# Interface changes in a nanobody designed against YaaA

Target, the S4 domain-containing protein YaaA: MVKYVNISTNTITLGQFLKLADIIQSGGMAKWFLSEHKVFINGELEQRRGRKLKENDRVEIDGIGMFQITRG

Starting nanobody (VHH): EVQLVESGGGLVQPGGSLRLSCAASGFTLSDYWMSWVRQAPGKGLEWIGRIFDSGHTVYNPSLKSLVTISRDNSKNTLYLQMNSLRAEDTATYYCARHARSYTITAYGGGNYDYWGQGTTVTVSS

Predicted starting complex, target first:
């Protein structure tokens, strides 16, 4: 099941996404989370918390689920 | 009606271990994301970790080596195993259910909709 994450800006960073989607409790945890958990942006492994995400990007987090960015 | 009831707290010596339980009723535990959170006397809430509906877990990195979250779906019960306990682990421990949403938005993501009453752990010699 894909969970939709709506953003109010043109982009958000992967670190911001992780907090917004309730994957991590605070933005400060993003670097640690990415060092220990595989995250794929449109099928490509990403380890940088600063990676920009935009509408229709798909974020897959190994063991957790699939998310799609929406902008409304 | 949704209820979460923590148990297993008590007095424990430094270096000891303790397993807390969170019995859920009124919903299927494995359909939701669940967290353990604690509050030391006179301090704010500290998040311990989260178990996702998939069974995957994520922990507060400062506590990761000391805690393990698990669940038993047949008993609809969430667990927190704590090891190598220290005086600073003295707190009231809560389980909390994340609001379930098929669409996460800036308006409503990230909130807990139900909390247990808490169970108190005191680490003292």
């Amino acid at each position: 099941m894909v969970k939709y994450v709506n953003i109010s800006t043109n982009t958000i960073t992967l670190g911001q996404f992780l907090k917004l989607a309730d994957i991590i409790q605070s933005g400060g945890m993003a670097k640690w989370f990415l060092s220990e958990h595989k995250v794929f942006i449109n099928g490509e492994l990403e380890q940088r918390r600063g990676r920009k995400l935009k509408e229709n990007d798909r974020v897959e987090i190994d063991g957790i689920g699939m998310f799609q960015i929406t902008r409304g | 009606e949704v209820q979460l009831v923590e148990s297993g707290g008590g007095l424990v010596q430094p270096g000891g271990s303790l397993r807390l339980s969170c019995a859920a009723s009124g919903f299927t535990l494995s359909d939701y994301w669940m967290s353990w959170v604690r509050q030391a006397p006179g301090k704010g809430l500290e998040w311990i970790g989260r178990i996702f509906d998939s069974g995957h877990t994520v922990y507060n990195p400062s506590l990761k080596s000391l805690v393990t979250i698990s669940r038993d779906n047949s008993k609809n019960t969430l667990y927190l195993q704590m090891n190598s306990l220290r005086a600073e682990d003295t707190a009231t421990y809560y389980c909390a259910r994340h609001a379930r949403s098929y669409t996460i938005t800036a308006y409503g993501g990230g909130n807990y909709d139900y909390w247990g009453q808490g169970t108190t752990v005191t680490v003292s010699s």

The site on YaaA comprised helical residues (Lys19, Leu20, Ala21, Met29, Trp32, Phe33, Glu36), strand residues (Lys3, Tyr4, Val5, Ile64, Phe67) and loop residues (Asp22 to Gln25, His37, Gly63). All three nanobody CDRs and part of the framework contacted it. However plausible, the structures and binding effects described here were computed, not measured.

Numbering was sequential along each chain and followed no antibody scheme. Each mutant was made from, and compared with, the best nanobody up to that point, called the template. Residues below belong to the nanobody unless assigned to the target.

## 1. Val58Ile

Framework residue Val58, which lay against target Trp32 and Phe33, was changed to isoleucine. The predicted effect was positive, and this mutant became the template. Ile58 packed against target Phe33 only, while Arg50 gained a hydrogen bond to the backbone of target Ile23. The extra methyl group may have seated the nanobody better on this aromatic surface.

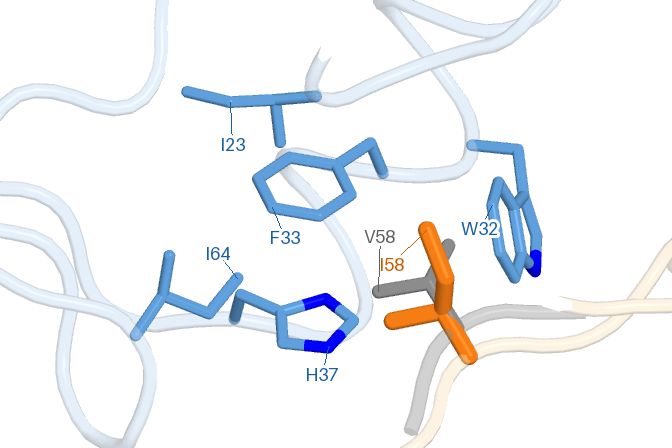
Val58Ile near target Trp32 and Phe33, with the old side chain gray, the new one orange and target residues blue. Each close-up shows one of several predicted models, with close polar atoms joined by dashes; the text follows the consensus of the predictions, so the two can differ.

## 2. His98Lys and Gly109Trp

In CDR3, lysine replaced His98, which hydrogen-bonded to target Asp22, and tryptophan replaced Gly109, which grazed target Lys19 and Asp22. Together they had a negative predicted effect. Lys98 packed against target Asp22 and formed a salt bridge with it, whereas Trp109 only brushed target Gln25. The charge pair apparently could not offset losing the histidine, the flexible glycine or both.

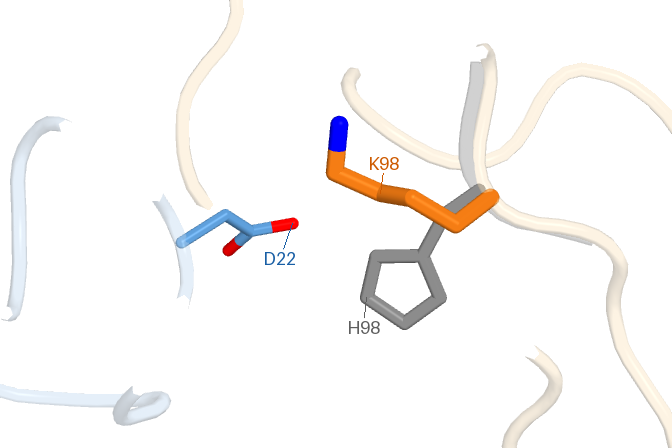
His98Lys beside target Asp22.

## 3. Tyr107Phe

This change removed the hydroxyl of CDR3 Tyr107, a residue in marginal contact with target Leu20. The predicted effect was neutral, and the template was kept. Phe107 made no lasting target contact, suggesting that the hydroxyl had contributed little.

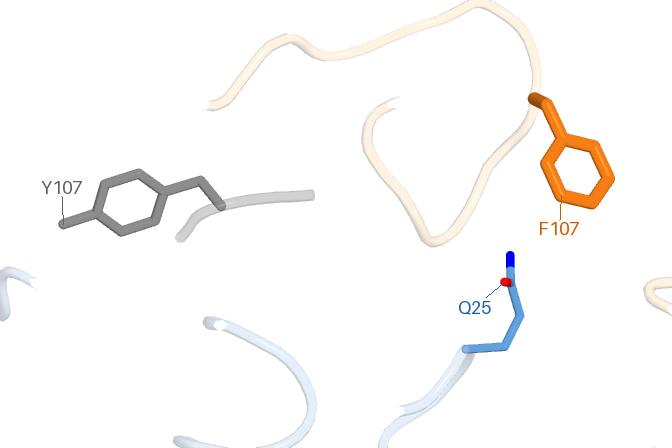
Tyr107Phe with target Gln25, the old binder superposed on the new pose.

## 4. Phe52Val

Phe52 in CDR2 rested on target Ile23 and Ile64 before being changed to valine. A strongly negative effect was predicted. The mutant could not be placed reliably on the target, leaving its contacts unknown. Valine was probably too short to span the two hydrophobic side chains as the ring had.

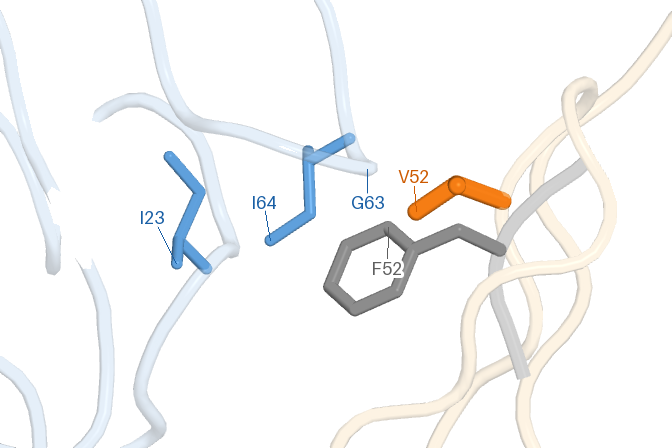
Phe52Val with target Ile23, Gly63 and Ile64.

## 5. His56Gly and His98Asn

CDR2 His56, changed to glycine, had hydrogen-bonded to target His37 and packed against target His37, Gly63 and Ile64. His98, changed to asparagine, had bonded to target Asp22. The prediction for the pair was negative.

Asn98 kept that hydrogen bond, Gly56 made a backbone-to-backbone bond with target Gly63, and Ser54 packed against target Ile64 and bonded to its backbone. These additions may not have replaced the surface covered by the His56 ring, although neither change was tested alone.

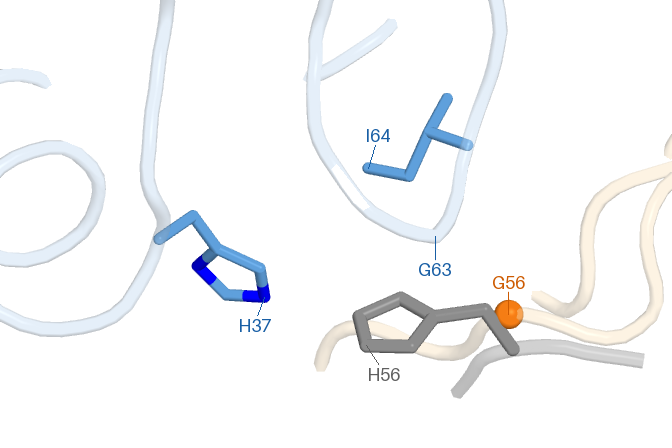
His56Gly with target His37, Gly63 and Ile64.

## 6. Phe52Tyr and Asn111Phe

Tyrosine replaced Phe52, which covered target Ile23 and Ile64, and phenylalanine replaced CDR3 Asn111, whose backbone hydrogen-bonded to target Asp22. The predicted effect was large and negative. No dependable binding geometry emerged. A hydroxyl may have been costly to bury between isoleucines, or the new ring at 111 may have disturbed CDR3.

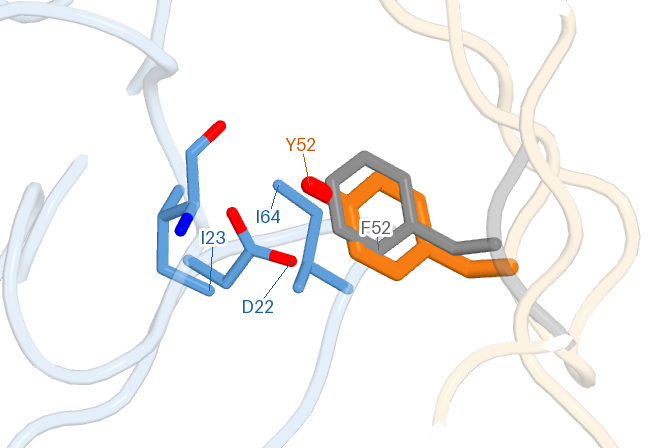
Phe52Tyr with target Asp22, Ile23 and Ile64.

## 7. Phe52Pro and Tyr107Lys

Here Phe52, on target Ile23 and Ile64, became proline, and Tyr107, at the edge of target Leu20, became lysine. The combination was strongly negative in the prediction, and the nanobody's placement was uncertain. Proline removes the aromatic ring and constrains the backbone, making it the likelier cause in light of mutant 4.

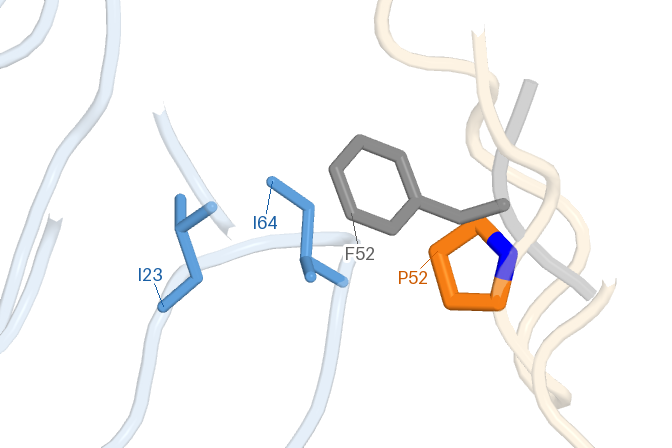
Phe52Pro with target Ile23 and Ile64.

## 8. Thr105Tyr

CDR3 Thr105, which only skimmed target Leu20, was changed to tyrosine. The predicted effect was negligible, and the change was not retained. Tyr105 packed against target Asn6, but laying a ring on this polar, peripheral residue presumably offered little benefit.

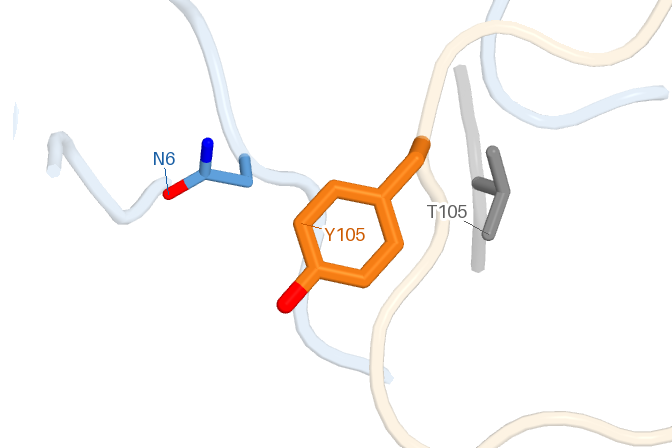
Thr105Tyr beside target Asn6.

## 9. Ser54Asn and Gly110Ala

CDR2 Ser54, hydrogen-bonded to the backbone of target Gly63, became asparagine. CDR3 Gly110, whose own backbone bonded to target Asp22, became alanine. The computed effect was negative.

Asn54 preserved its bond, and Ala106 gained a backbone-to-backbone bond with target Asn6, but Ala110 only grazed target Asp22 and Gln25. Alanine may have disfavored a loop shape accessible to glycine, though the larger residue at 54 could also have contributed.

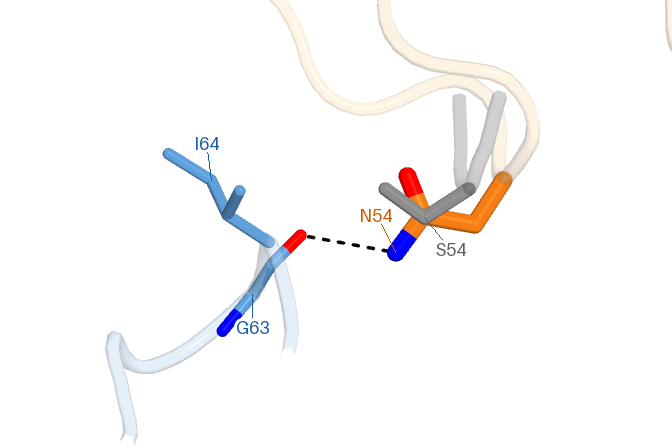
Ser54Asn with target Gly63 and Ile64.

## 10. Gly108Leu and Gly110Lys

Leucine and lysine replaced two CDR3 glycines near target Asp22: Gly108 had lightly touched it, and Gly110 had bonded to it through the backbone. A negative effect was predicted. Neither new residue held a target contact. As in mutant 9, added side chains may have kept this stretch from turning close to the aspartate.

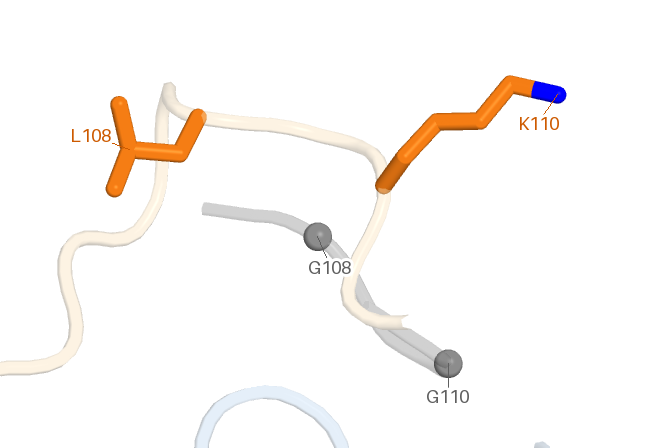
Gly108Leu and Gly110Lys, the old binder superposed on the new pose, with no target residue near enough to draw.

## 11. Phe52Leu and Ile104Trp

Leucine replaced Phe52, the partner of target Ile23 and Ile64. Tryptophan replaced CDR3 Ile104, which packed against target Lys3, Val5 and Ala21 and shared a backbone hydrogen bond with target Tyr4. The predicted effect was strongly negative. No reliable complex was obtained, so either loss of the flat ring at 52 or crowding at 104 could have been responsible.

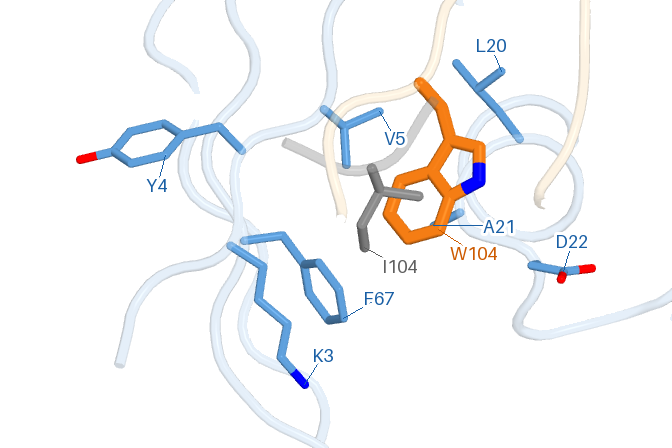
Ile104Trp among target Lys3, Tyr4, Val5, Leu20 and Ala21.

## 12. Trp33Tyr and Ile104Pro

CDR1 Trp33, which lay across target Lys3, Asp22, Ile23 and Phe67, became tyrosine. Ile104, against target Lys3, Val5 and Ala21 and backbone-bonded to target Tyr4, became proline. The predicted effect was strongly positive, and both changes joined Ile58 in the template.

Tyr33 packed only against target Asp22, and Pro104, lacking an amide hydrogen, lost the backbone bond and just reached target Leu20. Elsewhere, Ser54 gained packing against target Ile64, His98 against target Asp22, and Tyr102 against target Val5. The smaller ring may have let neighboring loops settle closer, and proline may have stiffened CDR3, but their shares were not separated.

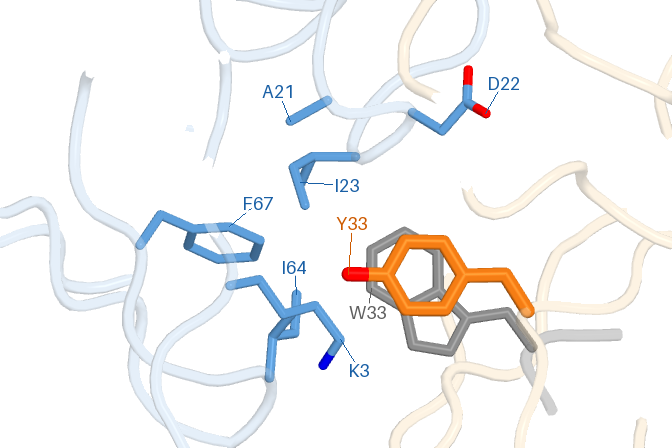
Trp33Tyr with target Lys3, Asp22, Ile23 and Phe67.

## 13. Tyr33Trp and His56Gly

Tyr33, against target Asp22, reverted to tryptophan, while glycine replaced His56, which contacted target His37, Gly63 and Ile64. This pair had a large negative predicted effect.

Trp33 regained its former contacts, and Gly56 scarcely reached target Gly63. Ser54 gained a bond to the backbone of target Ile64, and Ile58 gained packing against target Phe33. However, target Asp22 lost His98 packing and its bond to the Asn111 backbone, and Tyr102 left target Ala21. Tryptophan may have displaced CDR3, compounding removal of the histidine.

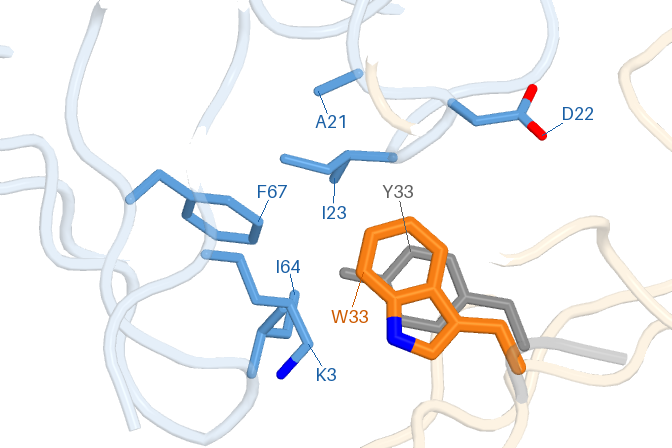
Tyr33Trp with target Lys3, Ala21, Asp22, Ile23 and Phe67.

## 14. Tyr102His and Pro104Ile

In CDR3, Tyr102, resting on target Val5 and Ala21, became histidine, and Pro104, grazing target Leu20, reverted to isoleucine. The prediction was essentially neutral, so the template stood. His102 only brushed target Tyr4, while Ile104 packed against target Leu20. Unless the changes offset each other, this suggested that the gain in mutant 12 owed more to Tyr33 than to proline.

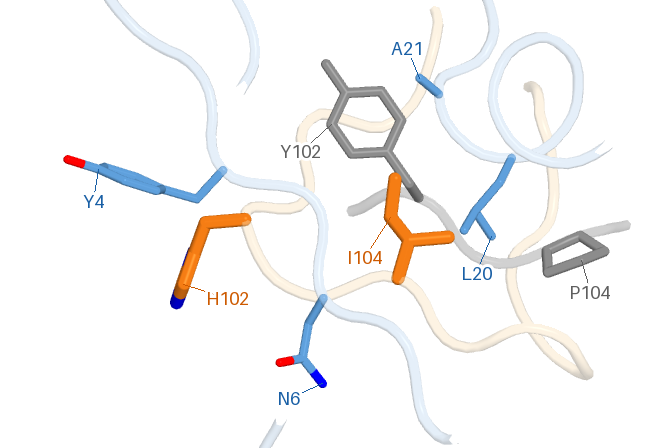
Tyr102His and Pro104Ile with target Tyr4, Asn6, Leu20 and Ala21, the old binder superposed on the new pose.

## 15. Ser54Ala and Gly108Gln

Alanine replaced Ser54, which bonded to the backbone of target Gly63 and packed against target Ile64. Glutamine replaced Gly108, which had no persistent contact in this template. The effect was predicted to be negative. Ala54 only skimmed those two target residues, and Gln108 remained unengaged. Loss of the serine hydroxyl was a plausible cause, as was reduced flexibility at 108.

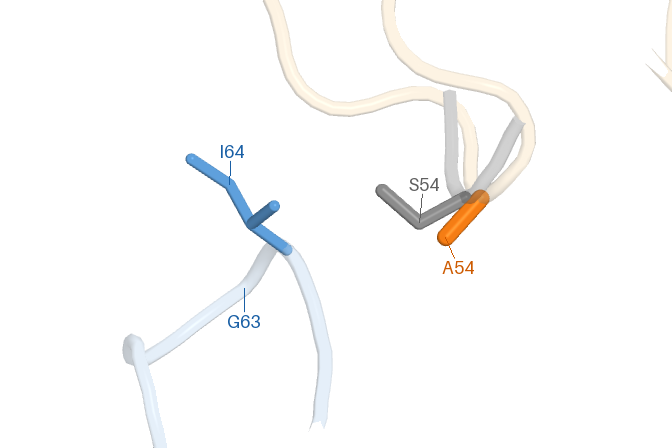
Ser54Ala with target Gly63 and Ile64.

## 16. Tyr33Trp and Tyr112Val

Tyr33, on target Asp22, became tryptophan, and CDR3 Tyr112, hydrogen-bonded to target Gln25, became valine. The computed effect was strongly negative. Trp33 again covered target Lys3, Asp22, Ile23 and Phe67, but Val112 made no stable contact and Ser54 lost its packing against target Ile64. Both the bulk at 33 and the missing hydrogen bond may have mattered.

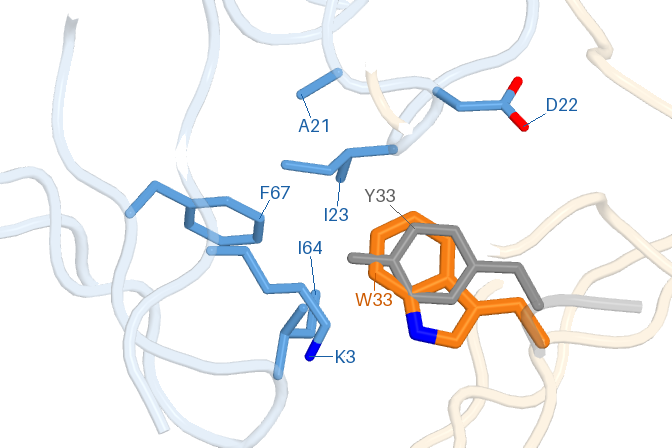
Tyr33Trp with target Lys3, Asp22, Ile23, Ile64 and Phe67.

## 17. Ser54Thr

Ser54, bonded to the backbone of target Gly63 and resting against target Ile64, was changed to threonine. No appreciable effect was predicted, and serine stayed. Thr54 reproduced both contacts, probably because it kept the hydroxyl at the same reach and added only a methyl group.

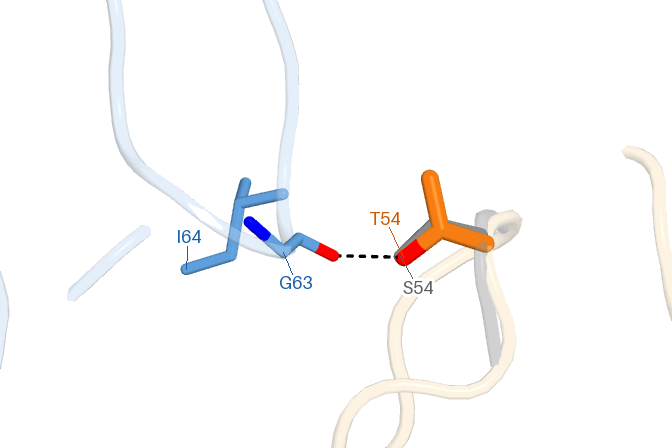
Ser54Thr with target Gly63 and Ile64.

## 18. Ser54His

The same serine, in contact with target Gly63 and Ile64, was changed to histidine. The predicted effect was large and negative. Yet His54 hydrogen-bonded to the backbones of both target residues and still packed against the isoleucine, so the contacts did not explain the result. The ring may have been difficult to accommodate so near the target backbone.

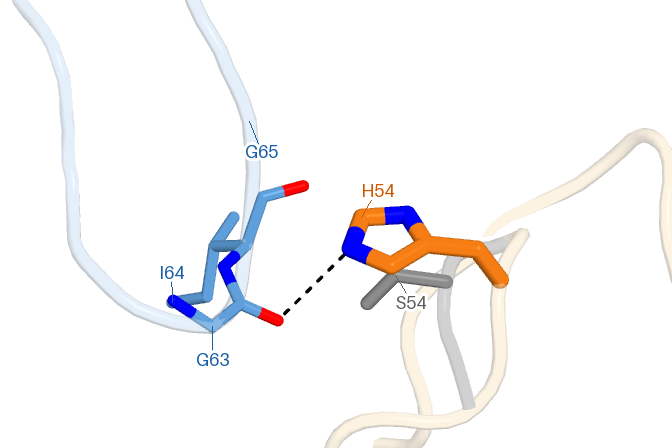
Ser54His with target Gly63, Ile64 and Gly65.

## 19. Phe52Leu and Ala99Gly

Phe52, over target Ile23 and Ile64, became leucine, and CDR3 Ala99, lightly touching target Asp22, became glycine. The prediction was strongly negative, with no trustworthy placement on the target. Glycine may have loosened CDR3, but the resemblance to every other Phe52 mutant suggested that an aliphatic side chain could not replace the ring.

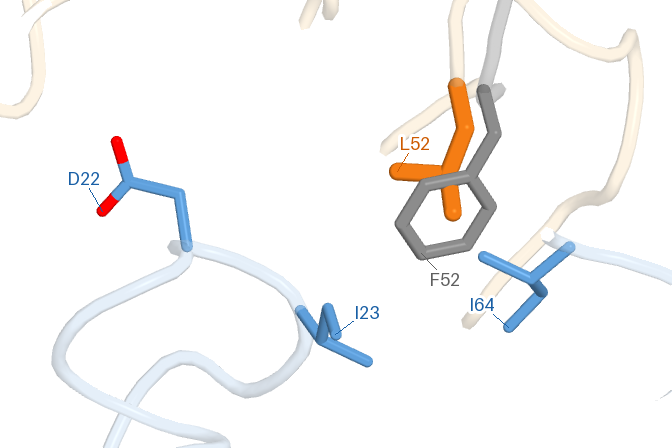
Phe52Leu with target Asp22, Ile23 and Ile64.

## Final design and target preferences

The best design was mutant 12, which carried Trp33Tyr, Val58Ile and Ile104Pro. Relative to the start, their combined predicted effect was strongly positive, and the interface was modelled with confidence.

Final nanobody: EVQLVESGGGLVQPGGSLRLSCAASGFTLSDYYMSWVRQAPGKGLEWIGRIFDSGHTIYNPSLKSLVTISRDNSKNTLYLQMNSLRAEDTATYYCARHARSYTPTAYGGGNYDYWGQGTTVTVSS

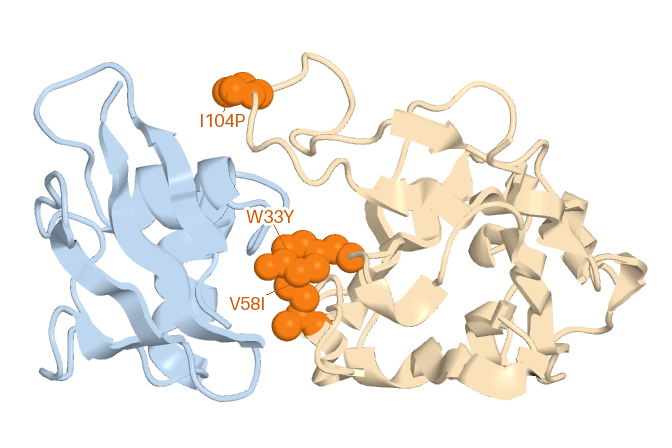
The final complex, with the target pale blue, the nanobody pale orange and side chains differing from the start as orange spheres.

The predictions favored a closely fitted CDR2. Position 52 called for phenylalanine over target Ile23 and Ile64, and position 54 for a small hydroxyl residue, serine or threonine, bonded to the backbone of target Gly63. Histidine at 56, against target His37, also appeared preferable, although only paired changes tested it. In the adjacent framework, isoleucine was favored over valine at 58, though it was not among the final contacts.

Target Asp22 and Gln25 formed the polar center. Tyr33 and His98 packed against the aspartate, while Arg50, His98 and the Asn111 backbone hydrogen-bonded to that residue; Arg50 and Tyr112 bonded to the glutamine. Further contacts, never varied, came from Trp47 on target Gln25 and Met29, Pro61 on target Trp32, and a salt bridge between Asp53 and target Lys3. Positions 102, 104, 105 and 107 tolerated some substitution.

The predictions argued against replacing Phe52 or placing histidine at 54 and, from paired changes only, against tryptophan at 33, replacing His56, His98 or Tyr112, and adding side chains to Gly108 through Gly110. Overall, they favored side chains sized to let all three loops meet the target together, even where a larger residue made more contacts of its own.